Designing a minibinder against a uracil-DNA glycosylase-like protein

The target was a uracil-DNA glycosylase-like domain-containing protein from the Patescibacteria group, possibly represented here by a single domain.

Target sequence: MNTKLKKLENLNKLLKPPKELGGRFLPEGFRGQFDFIFIAEMPSMNEPKTLSKYKNFNFGVTARDRFFQEMLIKYGVAGSYVTDIVKQRDIPKKPAREEIKKWLPFLLKEVEIIQPKAIIVLGRRTYDASFKPFVEPFIPKNIKMDYVFHYSQQGAKTNTEVEQRFSEVIRKIRNSE

Starting binder, 72 residues: MARERDPRPGPAARRLLLELLEVARREGTERALEAFSIVFDAVRSGRLTPDQERRLRVILGDKADEVIARLR

Predicted starting complex, target first:
Amino acid sequence: MNTKLKKLENLNKLLKPPKELGGRFLPEGFRGQFDFIFIAEMPSMNEPKTLSKYKNFNFGVTARDRFFQEMLIKYGVAGSYVTDIVKQRDIPKKPAREEIKKWLPFLLKEVEIIQPKAIIVLGRRTYDASFKPFVEPFIPKNIKMDYVFHYSQQGAKTNTEVEQRFSEVIRKIRNSE
Amino acid sequence: MARERDPRPGPAARRLLLELLEVARREGTERALEAFSIVFDAVRSGRLTPDQERRLRVILGDKADEVIARLR
């Protein structure tokens, strides 16, 4: 989808992403799979230092980050658009409500361009505390929404539990067509 | 079973937020983010306070009157 890809690139240029990404203005790993959007809370502080205050999504470098990439492949959703509610990385791990409000138009534009069948939030707390109060009221009703457990070390869940919910959520969305 | 109310902002409110992205192109992302927060609060509360109006006029300049009118 050249038109959708170009619109997403133009949108992401507003973030002035790090030049270390080779001038690509798309989230890492995106390969034109438009059926799903995966939404995390904010950029990881564990990523390589960049000159930009704002950035699009990058996969981290830990074993759990590789596990997430493996789940995307295993369950047939690799190449999906992965993004963050807050595009700013120089803030505390939990974004304040003001930061979420500031970034809403960017996220809504990502959703408008992609027109996904479903949005999957990474982390129950992010879903309950950030997505549902501030984002969900503005999402078109025809888009299915759910969460999976966050794959990071900060979750209390085992990899087996994370994968089981991931598989269940993907299956339920596909079966509800 | 309990019935959930789902008061979503109307299409006009979503459209206004999407249109504010042009502020980022013209004024830079930093100034646009401040406007986004003010408009979000006004849309959700249904009110635009005098302080919010003043702040929007500083950020949006000539375009403030249109945005303010759509928030009323």

The site centred on the target's helical stretch from Arg97 to Glu112, flanked by Leu14 and Tyr54 on one side and the segment from Pro133 to Lys141 on the other. The binder approached it with an N-terminal loop and its first two helices. All structures and binding outcomes described here were computed, with none measured. Each variant was made from, and compared with, the best design so far, termed the reference.

1. Phe40→Met came out far behind in the prediction. From the binder's second helix, Phe40 had rested against the target's Lys101, Leu104, Phe134 and Phe138, whereas the variant could not be placed reliably. A flexible thioether probably filled this largely nonpolar recess less well than a broad aromatic ring.

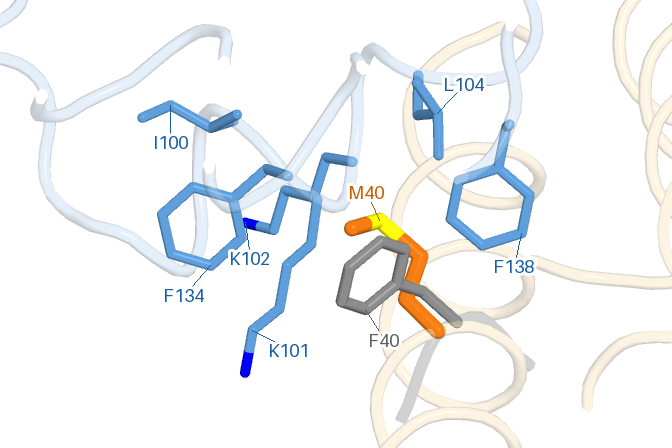
Phe40→Met, laid onto the earlier design's pose, near target Lys101, Leu104, Phe134 and Phe138, with the old side chain gray, the new one orange and target residues blue. In every panel, a dashed line is a polar contact in that particular model; some don't hold up in repeat predictions, and the text doesn't count them.

2. Asp6→Asn/Leu18→Arg/Ala24→Leu finished far behind in the prediction, with no dependable pose. The binder's Asp6 had made no lasting contact, but in its first helix Leu18 had lain against target Leu108 and Lys109, and Ala24 against target Leu14. Positive charge beside Lys109 or crowding near Leu14 could each have been responsible.

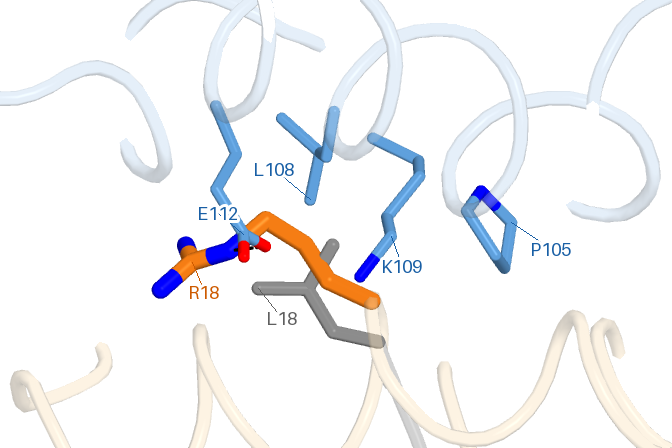
Leu18→Arg with target Pro105, Leu108, Lys109 and Glu112.

3. With Leu17→Met, the design came out ahead in the prediction and became the reference. This first-helix position retained its contacts with target Pro105, Leu108 and Phe138 and now also reached Leu104. The longer, unbranched side chain seemed to follow the hydrophobic surface more closely.

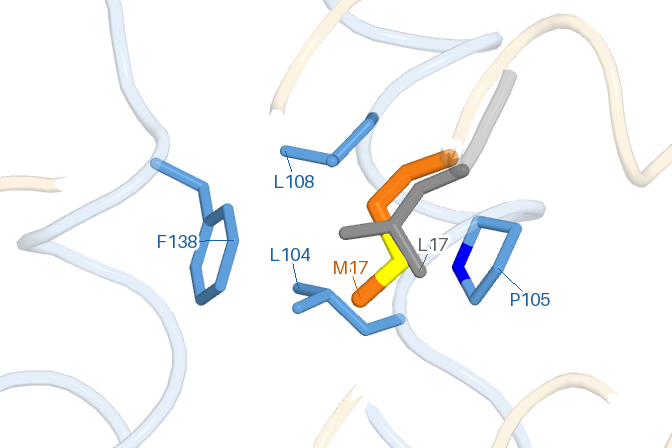
Leu17→Met with target Leu104, Pro105, Leu108 and Phe138.

4. The prediction put Ala13→Met far behind. Neither residue made steady contact with the target from this first-helix position, yet the binder's Arg14, Met17 and Leu33 lost touch with target Pro140, Leu108 and Tyr54, respectively. The added bulk may have disturbed how the helix sat, although the contacts gave no direct explanation.

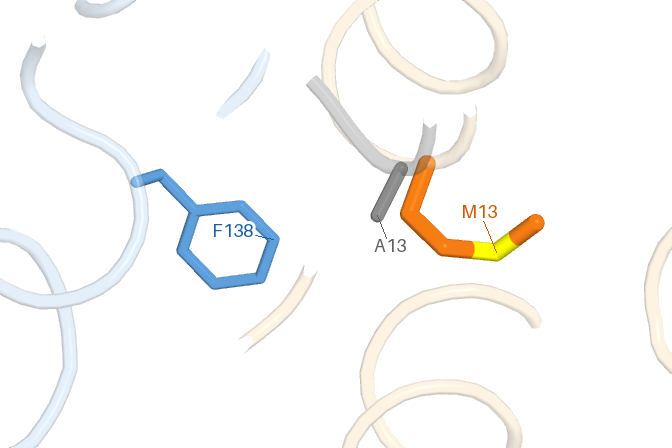
Ala13→Met near target Phe138.

5. Arg14→Leu came out far behind in the prediction. The binder's arginine had extended from the first helix to target Pro140, and without it no convincing complex was modelled. Its reach, or its ability to donate hydrogen bonds to the nearby backbone, may have mattered at this edge of the site.

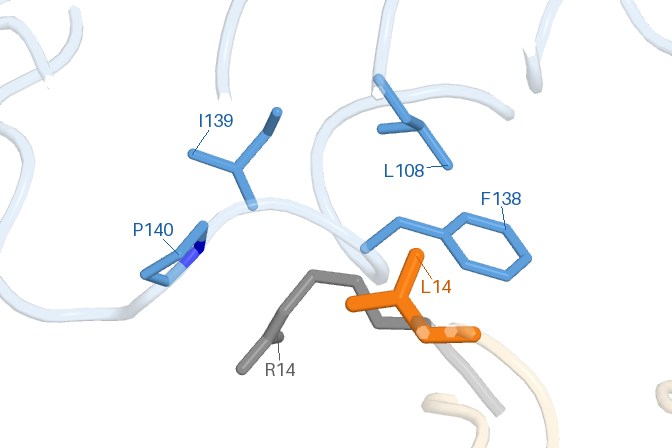
Arg14→Leu with target Leu108, Phe138, Ile139 and Pro140.

6. Leu33→Gln moved ahead in the prediction and was carried forward. On the second helix, leucine had touched target Tyr54, Lys102 and Trp103; glutamine lay against Lys102 and hydrogen-bonded to its backbone. Satisfying that backbone group apparently outweighed the lost nonpolar packing, as well as the loss of binder Thr29's contact with target Tyr54 and binder Glu30's salt bridge to target Lys53.

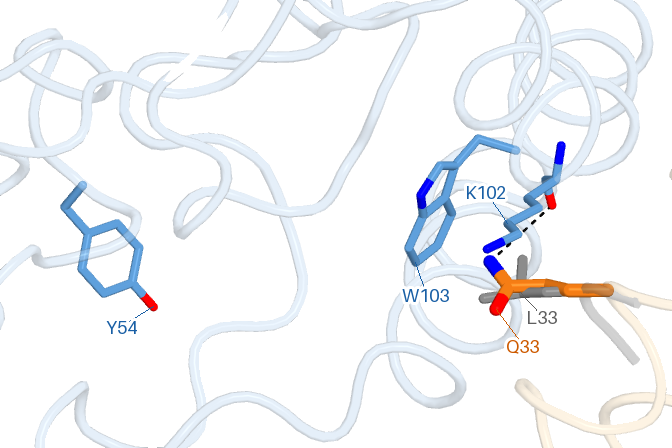
Leu33→Gln with target Tyr54, Lys102 and Trp103.

7. Pro9→Gly came out about level in the prediction, so proline was kept. In the binder's loop, proline had sat against target Pro137 and Phe138, which glycine only grazed. The binder's Gly10 gained a backbone hydrogen bond to Pro137 and its Ala13 met Phe138, perhaps offsetting this and other losses, including the bond from binder Arg44 to the backbone of target Pro133.

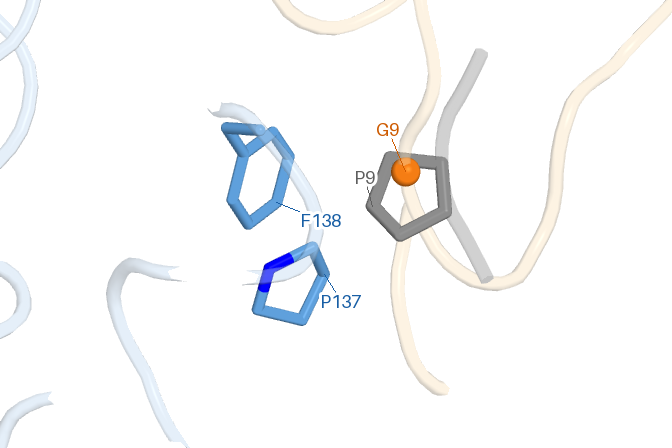
Pro9→Gly with target Pro137 and Phe138.

8. Met17→Tyr fell far behind in the prediction. Tyrosine touched target Leu104, Pro105, Leu108 and Phe138, much as methionine had, but the binder's Phe40 lost target Phe134, and its Val43 and Arg44 lost Phe138. The rigid ring probably took up room that the second helix needed.

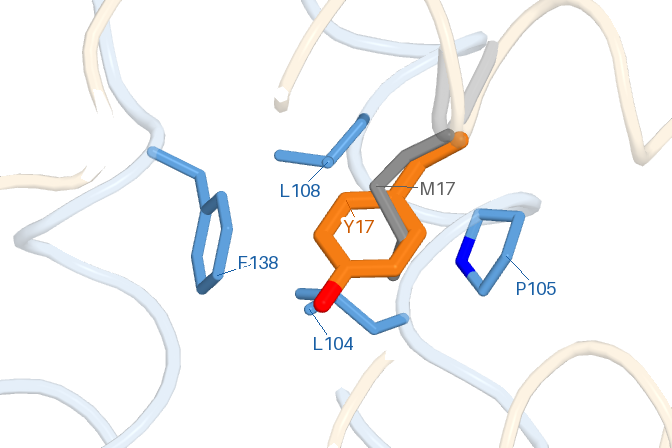
Met17→Tyr with target Leu104, Pro105, Leu108 and Phe138.

9. Leu18→Ile/Thr29→Ile/Lys63→Arg came out ahead in the prediction, and all three changes entered the reference. Ile18 preserved the contacts with target Leu108, Lys109 and Glu112. On the second helix, Ile29 exchanged threonine's hydrogen bond to the backbone of target Leu14 for packing against target Tyr54 and Trp103, while Arg63, in the fourth helix, stayed out of contact. The binder's Arg15 also gained a salt bridge to Glu112. Covering the aromatic patch was a plausible benefit, but no change was tested alone.

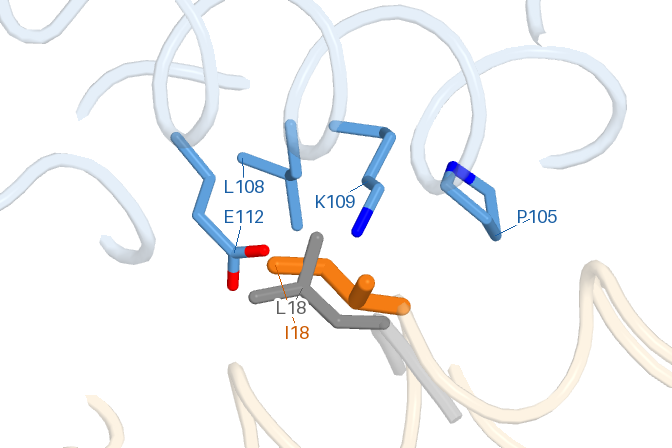
Leu18→Ile with target Pro105, Leu108, Lys109 and Glu112.

10. Ala24→Met/Ile29→Asp/Arg44→Gln ended far behind in the prediction, and the pose shifted. Met24 left target Leu14 and only brushed Pro105, while Asp29 gave up target Tyr54 and Trp103. On the second helix, Gln44 kept the bond to the backbone of target Pro133 but traded Pro137 and Phe138 for Phe134. A carboxylate would be expected to suit the aromatic patch poorly, though its share of the loss could not be separated.

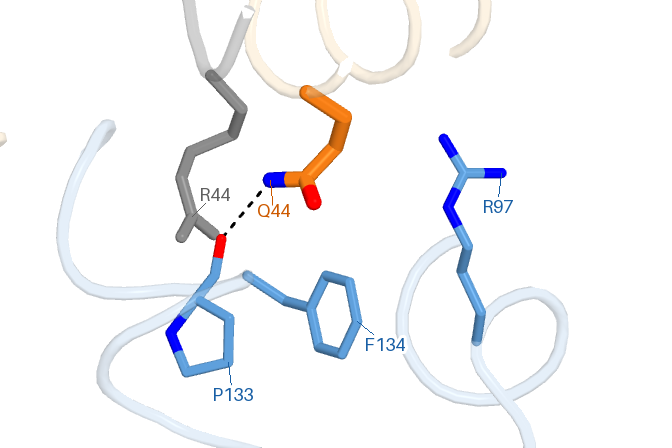
Arg44→Gln with target Arg97, Pro133 and Phe134, the old binder laid onto the new pose.

11. For Ala24→Ile, the prediction placed the variant far behind. Isoleucine still touched target Leu14, but the binder's Glu30 lost its packing with target Tyr54, Gln33 its bond to target Lys102, and Ser37 its contact with target Lys101. Together with the earlier variants carrying leucine or methionine here, this suggested a tight spot where extra bulk unsettled the neighbouring helix.

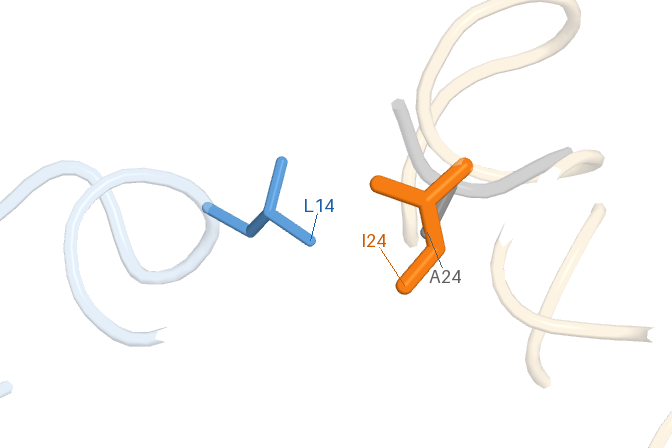
Ala24→Ile beside target Leu14.

12. Arg25→Glu was roughly even with the reference in the prediction and was not retained. This first-helix arginine had only skimmed target Asn10 and Leu14, and glutamate likewise skimmed Leu14. So peripheral a position appeared indifferent to charge reversal.

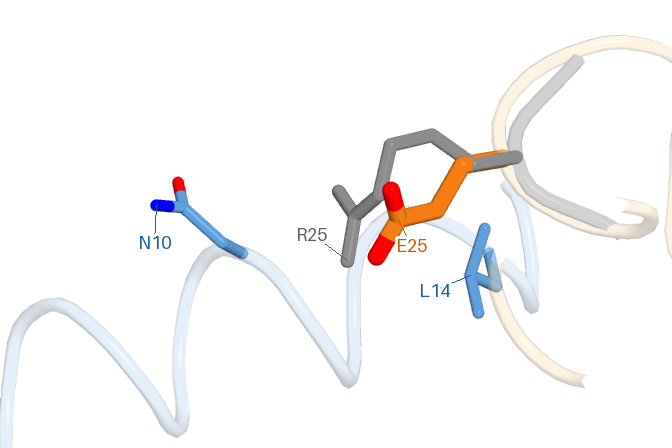
Arg25→Glu with target Asn10 and Leu14.

13. Glu30→Ser/Phe36→Tyr/Phe40→Leu came out far behind in the prediction and yielded no trustworthy pose. Along the second helix, Glu30 had hydrogen-bonded to target Tyr54, Phe36 had covered target Lys102 and Pro105, and Phe40 had filled the recess beside target Phe134 and Phe138. Losing that last ring echoed the Phe40→Met result, but the shortened side chain at 30 or the added hydroxyl at 36 may also have contributed.

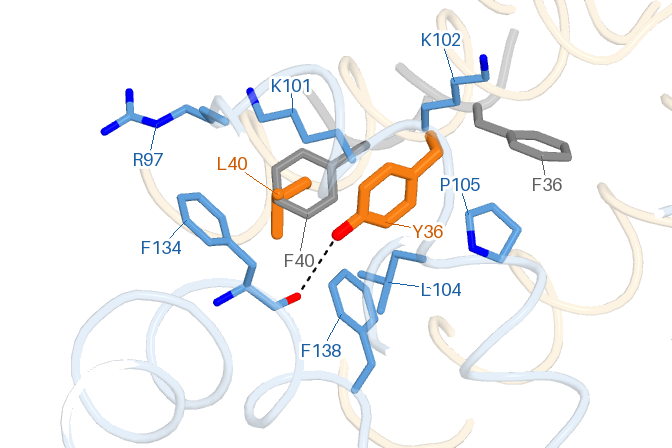
Phe40→Leu and Phe36→Tyr with target Lys101, Lys102, Leu104, Pro105, Phe134 and Phe138.

14. Phe40→Gln left the design far behind in the prediction. Glutamine hydrogen-bonded to the backbone of target Lys101 and still touched Lys101 and Leu104, but no longer reached Arg97, Phe134 or Phe138. The binder's Asp41 also lost its salt bridge to Arg97. Unlike at position 33, a backbone bond seemed a poor exchange, probably because this recess needed aromatic filling.

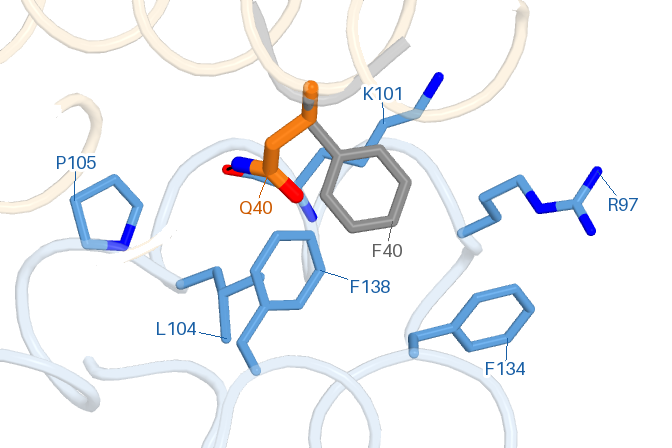
Phe40→Gln with target Arg97, Lys101, Leu104, Phe134 and Phe138.

15. In the prediction, Asp41→Tyr came out far behind. From the second helix, aspartate had formed salt bridges with target Arg97 and Lys101. Tyrosine touched and hydrogen-bonded to Lys101 but could not replace the charge pairing, which was probably what this basic patch favored.

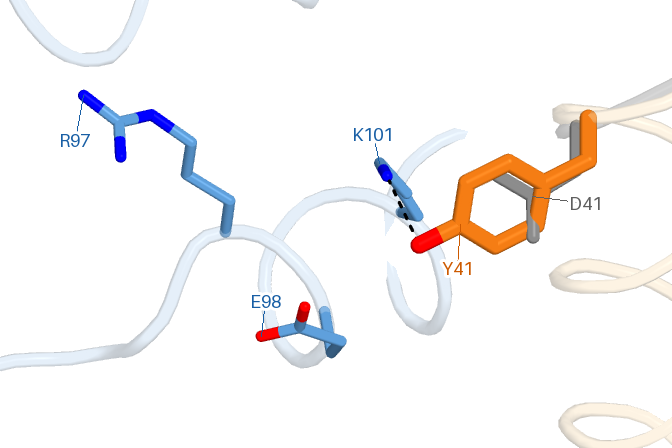
Asp41→Tyr with target Arg97, Glu98 and Lys101.

16. Arg8→Asp/Arg14→Met/Ile18→Lys landed far behind in the prediction, without a credible pose. The binder's loop residue Arg8 had hydrogen-bonded to the backbone of target Glu136 and Ile139, and its Arg14 to that of Phe138; neither replacement side chain could donate such bonds. Lys18 also put a positive charge where isoleucine had met target Leu108 and Lys109. Any of these could have contributed.

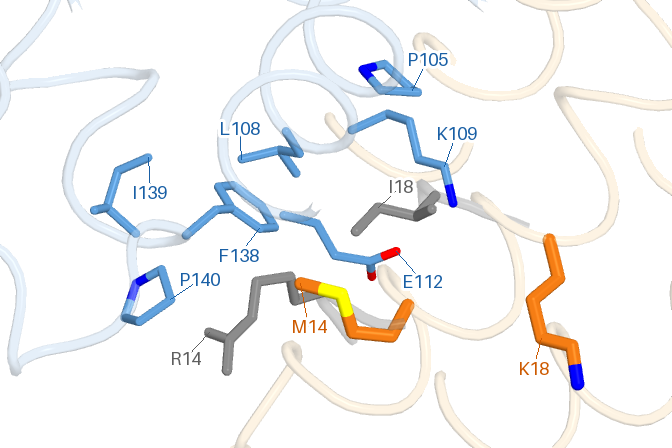
Arg14→Met and Ile18→Lys, laid onto the earlier design's pose, with target Leu108, Lys109, Glu112, Phe138 and Pro140.

The best design overall was variant 9, which carried Leu17→Met/Leu18→Ile/Thr29→Ile/Leu33→Gln/Lys63→Arg. It came out far ahead of the starting binder in the prediction, with a confidently modelled interface.

Final sequence: MARERDPRPGPAARRLMIELLEVARREGIERAQEAFSIVFDAVRSGRLTPDQERRLRVILGDRADEVIARLR

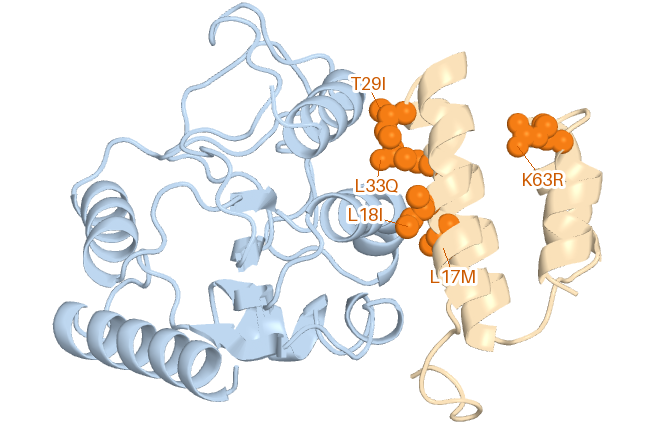
The whole final complex, with the target pale blue, the binder pale orange and side chains that differ from the start shown as orange spheres.

The predictions favored a binder that filled the target's hydrophobic centre, around Leu104, Pro105, Phe134 and Phe138, with an aromatic ring at position 40 and a flexible methionine at 17. The binder's Leu21, Phe36 and Val43 extended this surface, and the best design had aliphatic residues at 18, against target Leu108, and at 29, against target Tyr54 and Trp103.

Around that centre, the predictions favored polar groups with specific partners: Gln33 for the backbone of target Lys102, Asp41 for target Arg97 and Lys101, and Arg14 for the backbone of target Phe138. The binder's Arg8 and Arg44 also bonded to target backbone, though neither was changed alone. Positions 9 and 25 tolerated the changes tried. The predictions argued against enlarging the binder's Ala13 or Ala24, placing tyrosine at 17, or removing the ring at 40, the arginine at 14 or the negative charge at 41. Positive charge at 18 and negative charge at 29 were also suspect, but appeared only alongside other changes.